Designing a minibinder against an archaeal helix-turn-helix regulator

The chemical problem at this site was to cover greasy helical side chains while accommodating the charged groups beside them and the exposed backbone of an adjoining loop. The target was an archaeal helix-turn-helix transcriptional regulator, and the binder was a 91-residue helical miniprotein.

Target sequence: MFDLNTIIEKISFLDKIVGKWYLLILLTIVINDSMGFYRLKKEMKVITSAVLSKKLKILEETKLIGKKILIENPRRVEYFITEEGKKFVSSVEDIFKLNLPSKGY

Starting binder: SKEIINFAKKVLKIIPSLKTMDEVIKVMDTLEAKAHKALEENGLSDKKEKVSKIFKKMKDSAPNVTVAKMLLAAMSNELLYEFERIEAANQ

Predicted starting complex, target first:
Amino acid sequence: MFDLNTIIEKISFLDKIVGKWYLLILLTIVINDSMGFYRLKKEMKVITSAVLSKKLKILEETKLIGKKILIENPRRVEYFITEEGKKFVSSVEDIFKLNLPSKGY
Amino acid sequence: SKEIINFAKKVLKIIPSLKTMDEVIKVMDTLEAKAHKALEENGLSDKKEKVSKIFKKMKDSAPNVTVAKMLLAAMSNELLYEFERIEAANQ
Repeated sequence: MFDLNTIIEKISFLDKIVGKWYLLILLTIVINDSMGFYRLKKEMKVITSAVLSKKLKILEETKLIGKKILIENPRRVEYFITEEGKKFVSSVEDIFKLNLPSKGY
Repeated sequence: SKEIINFAKKVLKIIPSLKTMDEVIKVMDTLEAKAHKALEENGLSDKKEKVSKIFKKMKDSAPNVTVAKMLLAAMSNELLYEFERIEAANQ
């Protein structure tokens, strides 16, 4: 079973390379099955609404997440992982489980 | 092993400049070949199939260039971490 804390640590290191927040947002959505904007912002703590909105738009454009209308009046939207997003997470999991023996000569 | 470490570091630096899926895939293929060589050099030839399956899954899991670059970054960093650890153990 993939351990969330280990994923978060490895992904936080990679934020500088692939851009901050993308992977953490994606995994937060995956763990909770779906998540609205306000709850996601709360989980991210220091991210601004403007930055979060831009990151979610990019994740949607890359097809890793989708957006669904949960309720009208007031309008509430949730983000969910797509099949493409599930394949991405599974690939990341396999990468992080590479685990080569250091003394297995 | 120094070759894979140095190449993984280079990959992590050039990822922002990669523009097309073909460019990303070529870098993945080169990284895979260097990983295989490093596995052989360290008596880990039995891990070559696992590494090949990971690279194949990366290619199959990327619907676009941006996702492919994310996977390439993750794999480059993981290979860097693993082979730096192996090099340290060889002291």

All structures and binding effects here were computed, and it would take experiments to confirm them.

The first design made the swap Asn64Trp in the binder loop before helix 4, where the asparagine lay against target Thr62 and hydrogen-bonded to its backbone. With this swap, the predicted affinity for the target fell. Tryptophan kept both interactions and also reached target Lys63, so the contacts did not explain the loss. The starting binder remained the running best.

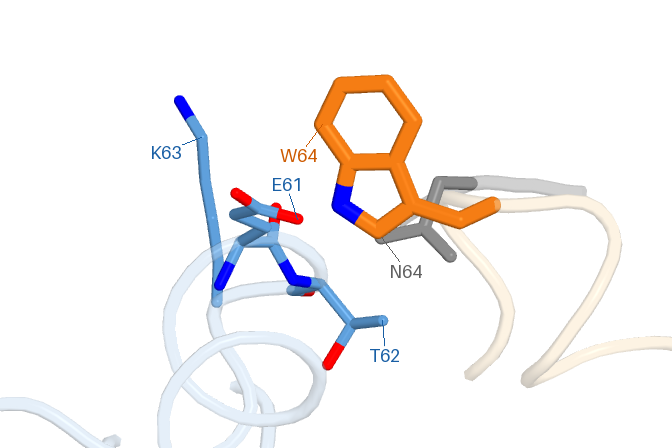
Asn64Trp near target Glu61, Thr62 and Lys63, with the old side chain gray, the new one orange and target residues blue. Here and below, any dashes link polar atoms that lie close in one sampled model; the text counts only contacts that most of the models share.

Ala74Ile changed a helix 4 alanine that touched target Leu14 and Ile95. With it, the binder was predicted to grip the target better. Isoleucine held those contacts and added target Phe96, probably filling hydrophobic space that a methyl group had left empty. This became the running best, and the following designs carried Ile74 as their starting point.

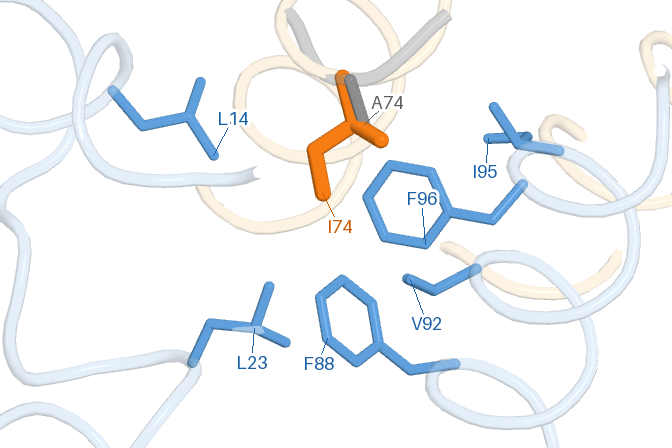
Ala74Ile among target Leu14, Val92, Ile95 and Phe96.

Arg85Lys, farther along helix 4, replaced an arginine that hydrogen-bonded to target Ser102 and the backbone of target Leu100. The computed verdict on this variant was inconsequential. Lysine only grazed those residues, which suggested that the arginine's hydrogen bonds were worth little. Arg85 stayed.

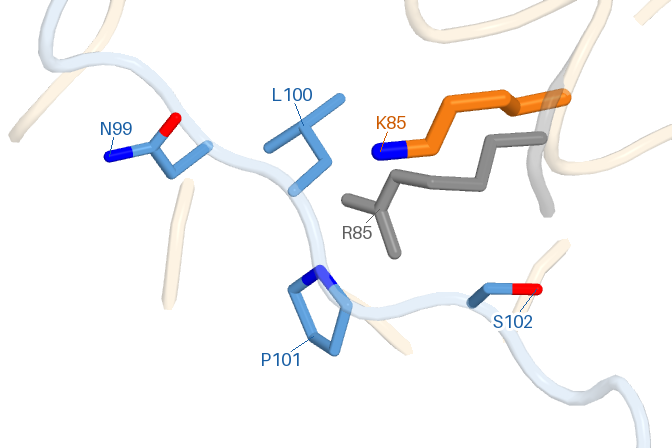
Arg85Lys beside target Leu100, Pro101 and Ser102.

Leu12Met/Leu79Val altered leucines in helices 1 and 4 that just brushed target Ile17 and Leu98, respectively. With the pair, modelled affinity stayed where it was. Methionine settled against Ile17 and valine remained at the fringe of Leu98, while binder Glu82 and Arg85 lost some hydrogen bonding to the target loop. Small gains and losses may have cancelled, and neither swap was kept.

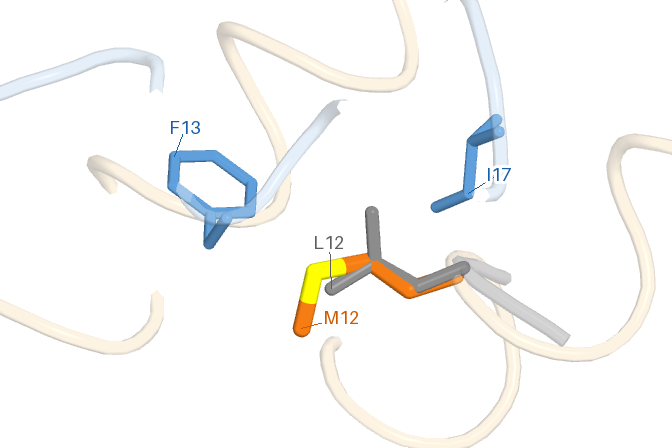
Leu12Met near target Phe13 and Ile17.

Leu12Gly/Pro63Ser removed the same leucine near target Ile17 and replaced a loop proline that rested on target Glu84. The binder was expected to grip about as well as the running best. Glycine had no lasting target contact, and serine only skimmed target Thr62 and Glu84. Neither original side chain seemed essential, though both were retained.

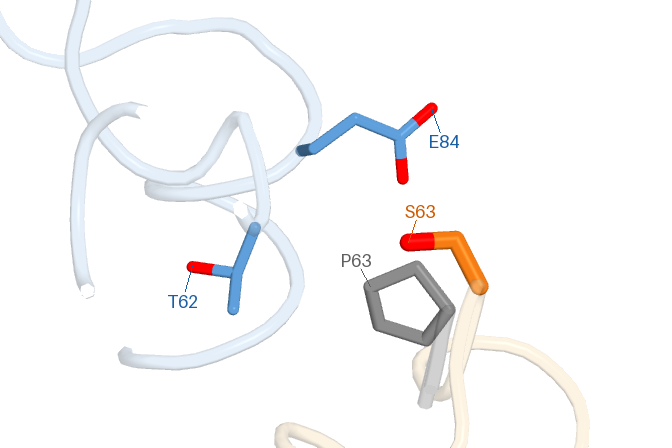
Pro63Ser with target Thr62 and Glu84.

Lys47Tyr changed a helix 3 lysine that lay along target Leu100 and Pro101. The prediction rated the swap inconsequential, and it was not adopted. Tyrosine covered the same residues, so the ring apparently offered no more than the hydrocarbon stem of lysine already had.

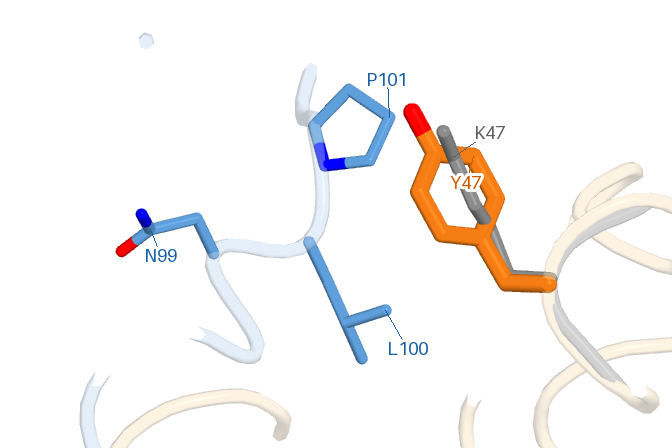
Lys47Tyr beside target Asn99, Leu100 and Pro101.

Asn77Glu put a charge on helix 4 where asparagine had touched target Phe13. Predicted affinity held level, leaving the running best unchanged. Glutamate leaned on target Ile17 instead, in what looked like an even trade of one hydrophobic neighbor for another.

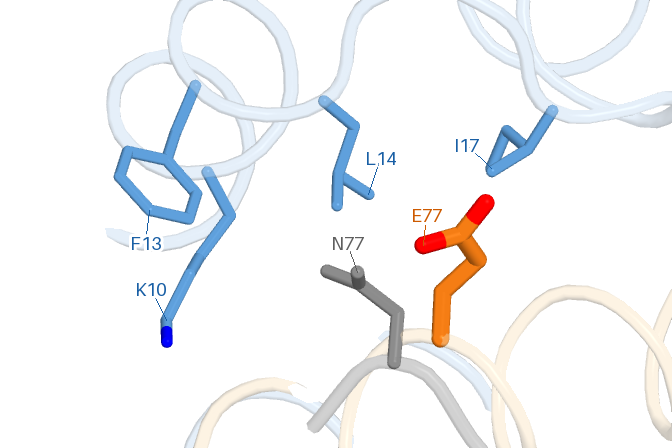
Asn77Glu near target Lys10, Phe13 and Ile17.

Ile54Tyr replaced a helix 3 isoleucine nestled against target Asp94, Ile95 and Leu98. With tyrosine, the modelled binder gripped the target worse, and the swap was dropped. The ring still met Asp94 and Leu98 but lost Ile95. A compact branched side chain probably fitted this surface better than a long aromatic one with a polar tip.

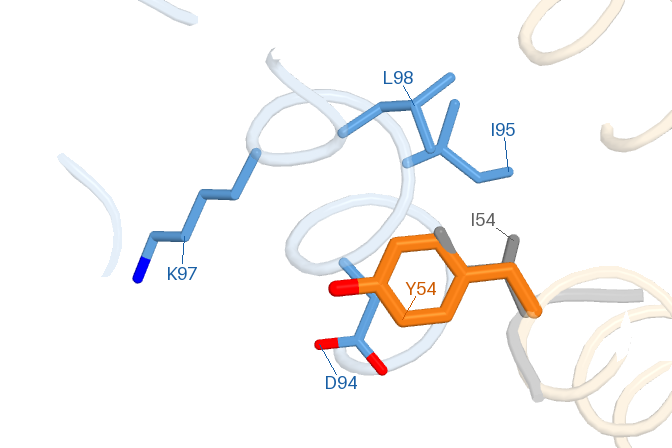
Ile54Tyr with target Asp94, Ile95 and Leu98.

Glu78Tyr exchanged a helix 4 glutamate that formed a salt bridge with target Lys10 and touched target Ile95 and Phe96. The computed effect was inconsequential. Tyrosine gave up the salt bridge, kept the packing, and added target Leu98 and a hydrogen bond to the backbone of target Asn99. With contacts also shifting elsewhere, the exchange seemed to balance out, and Glu78 stayed.

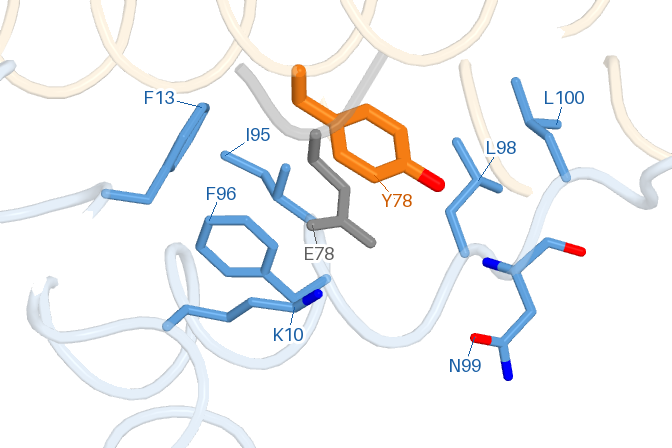
Glu78Tyr among target Lys10, Ile95, Phe96, Leu98 and Asn99.

Leu71Gln changed a helix 4 leucine that sat against target Phe88. With this swap, predicted affinity fell. Glutamine still touched Phe88 and gained a hydrogen bond to target Ser91, while binder Ser61 lost its bond to the backbone of target Lys87. The new bond probably could not repay the cost of stripping water from an amide, and leucine was kept.

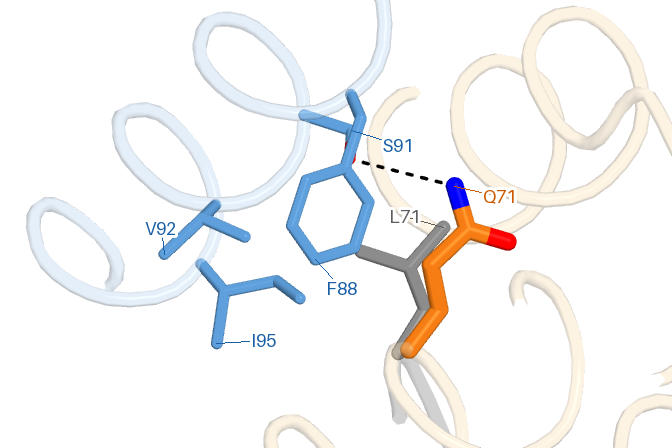
Leu71Gln beside target Phe88, Ser91 and Val92.

Leu12Glu placed an acid at the helix 1 position that lightly touched target Ile17. The predicted grip was about the same, and the running best stood. Glutamate made no persistent target contact. Together with the methionine and glycine designs, this suggested that position 12 was peripheral.

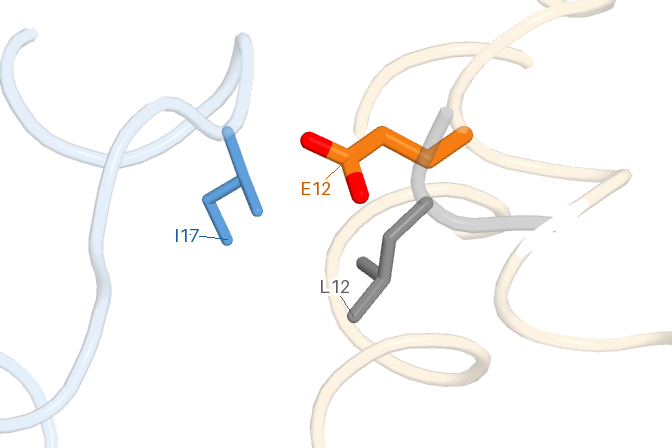
Leu12Glu near target Ile17.

Ile74Arg replaced the helix 4 isoleucine that contacted target Leu14, Ile95 and Phe96. The computed verdict was severely detrimental. No reliable bound arrangement emerged, so there were no new contacts to interpret. Most likely the hydrophobic pocket could not accommodate a long, charged side chain, and Ile74 remained.

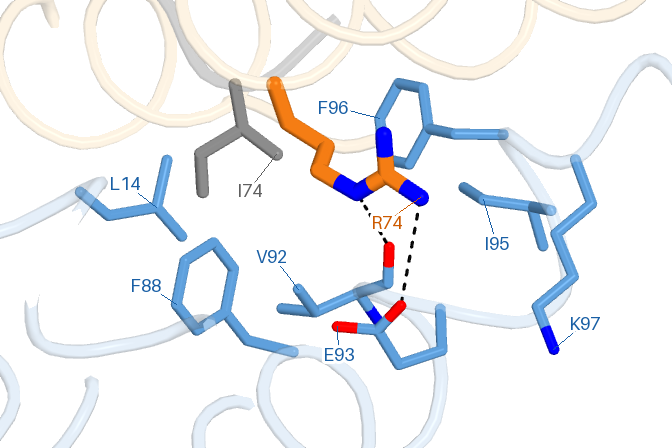
Ile74Arg with target Leu14, Phe88, Ile95 and Phe96.

Glu82His changed a helix 4 glutamate that lay against target Asn99 and Leu100 and hydrogen-bonded to their backbone. With histidine, expected affinity stayed where it was. The ring touched both residues plus target Leu98 and bonded to the Leu98 backbone, while binder Lys50 lost its own bond there. One polar arrangement seemed to substitute for another, and the swap was set aside.

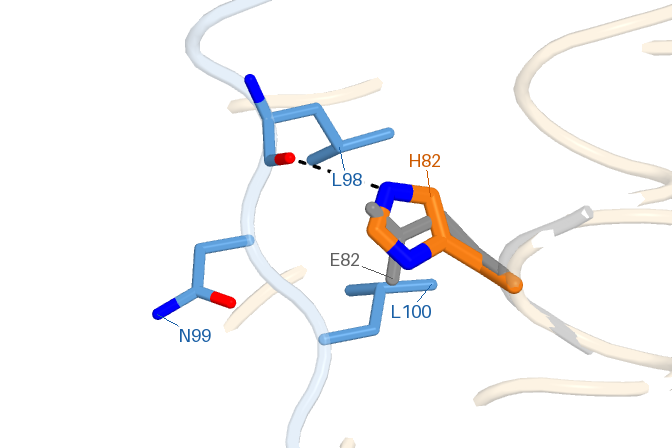
Glu82His beside target Leu98, Asn99 and Leu100.

Lys69Pro/Glu82His combined that replacement of the loop-binding glutamate with a proline early in helix 4, where lysine had no regular target partner. The binder was predicted to grip much as before. His82 repeated its contacts, and Pro69 grazed target Val18. Proline often disrupts helices, but may have been tolerated this near the start of one. Neither swap went forward.

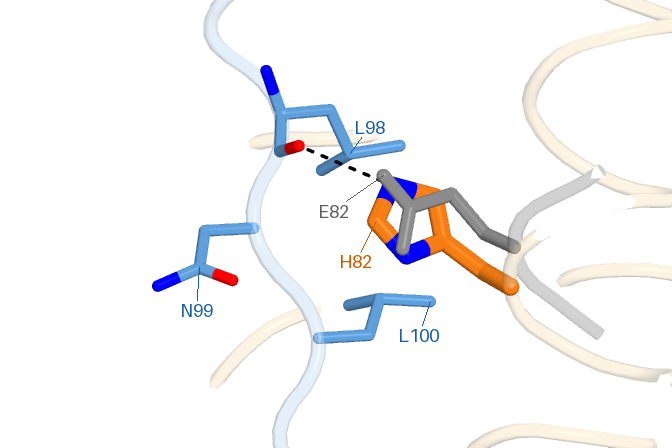
Glu82His, from the Lys69Pro/Glu82His design, with target Leu98, Asn99 and Leu100.

Glu82Tyr put a larger ring in place of the glutamate bonded to target Asn99 and Leu100. The modelled effect was inconsequential, so glutamate stayed. Tyrosine lay on target Leu98 and Asn99 without the backbone bonds and lost target Leu100, as did binder Leu39 and Lys47. New hydrogen bonds from binder Glu78 to target Asn99 may have compensated.

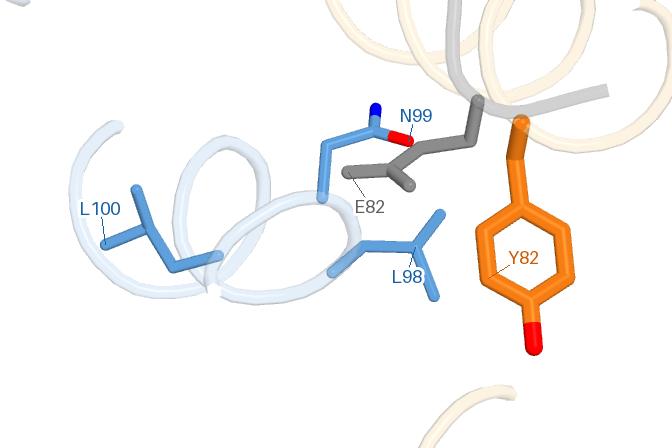
Glu82Tyr near target Leu98, Asn99 and Leu100.

Ala73Gln lengthened a helix 4 alanine in glancing contact with target Phe13, Leu14, Ile17 and Val18. With glutamine, predicted affinity was essentially unchanged. It rested on Ile17 and hydrogen-bonded to its backbone, perhaps gaining no more than the amide had gained from water. The swap was not kept.

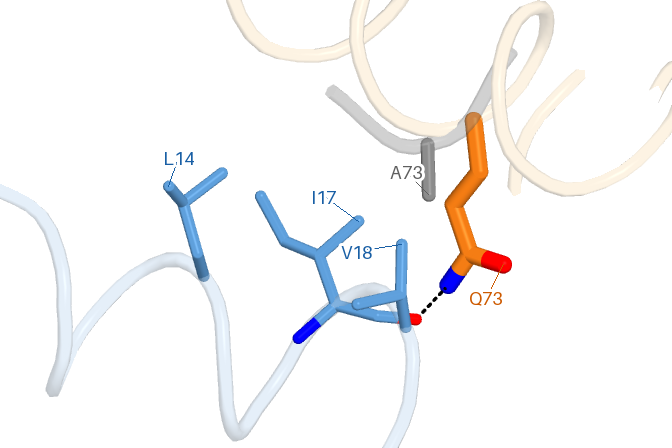
Ala73Gln beside target Leu14, Ile17 and Val18.

Ala73Ser/Glu82Trp changed both that lightly engaged alanine and the glutamate bonded to target Asn99 and Leu100. With the pair, the binder was predicted to grip the target better, and it became the running best. Serine only brushed target Ile17, while tryptophan spread across target Leu98, Asn99 and Leu100. The gain came even though binder Glu78 lost its salt bridge and binder Arg85 its hydrogen bonds. Broad packing by the indole was a plausible reason, but histidine had reached the same residues without benefit, and neither swap was tested alone, so the credit belonged to the pair.

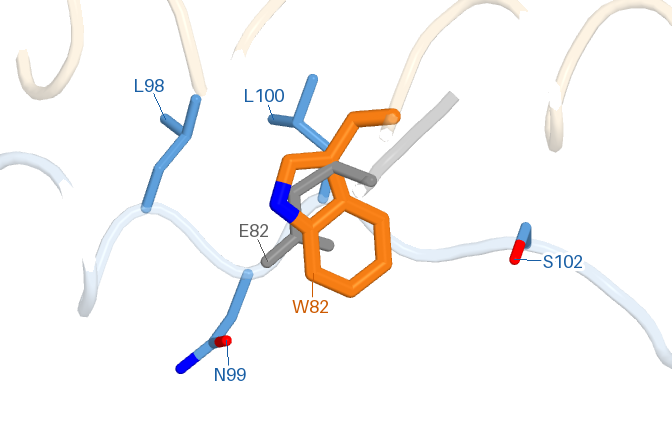
Glu82Trp, from the Ala73Ser/Glu82Trp design, with target Leu98, Asn99, Leu100 and Ser102.

The best design overall carried Ala73Ser/Ala74Ile/Glu82Trp and was predicted to bind far better than the starting binder, with a confidently modelled interface.

Final binder: SKEIINFAKKVLKIIPSLKTMDEVIKVMDTLEAKAHKALEENGLSDKKEKVSKIFKKMKDSAPNVTVAKMLLSIMSNELLYWFERIEAANQ

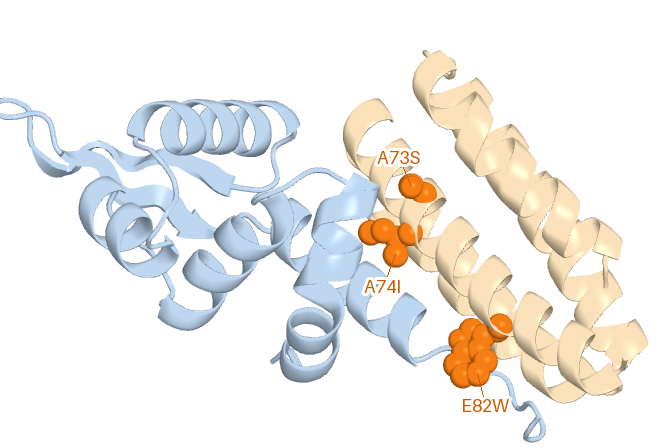
The whole final complex, with the target pale blue, the binder pale orange and the side chains changed by Ala73Ser/Ala74Ile/Glu82Trp as orange spheres.

Taken together, the predictions favored an aliphatic center on binder helices 3 and 4. Position 74 did best with isoleucine, which in the final model met target Leu14, Val18, Val92, Ile95 and Phe96. Binder Leu71 suited target Phe88, and binder Ile54 suited the surface around target Ile95 and Leu98. Toward the target loop, the predictions favored tryptophan at binder position 82 when accompanied by serine at 73, and at the other end they preferred binder Asn64 to tryptophan against target Thr62.

The things to avoid, by these predictions, were a long charged side chain at binder position 74, a polar amide at 71, and a bulky aromatic at 54 or 64. Binder positions 12, 47, 77, 78 and 85 tolerated the swaps tried without benefiting. An added hydrogen bond or contact was no guarantee of better predicted binding, and a close nonpolar fit at the center appeared to matter most.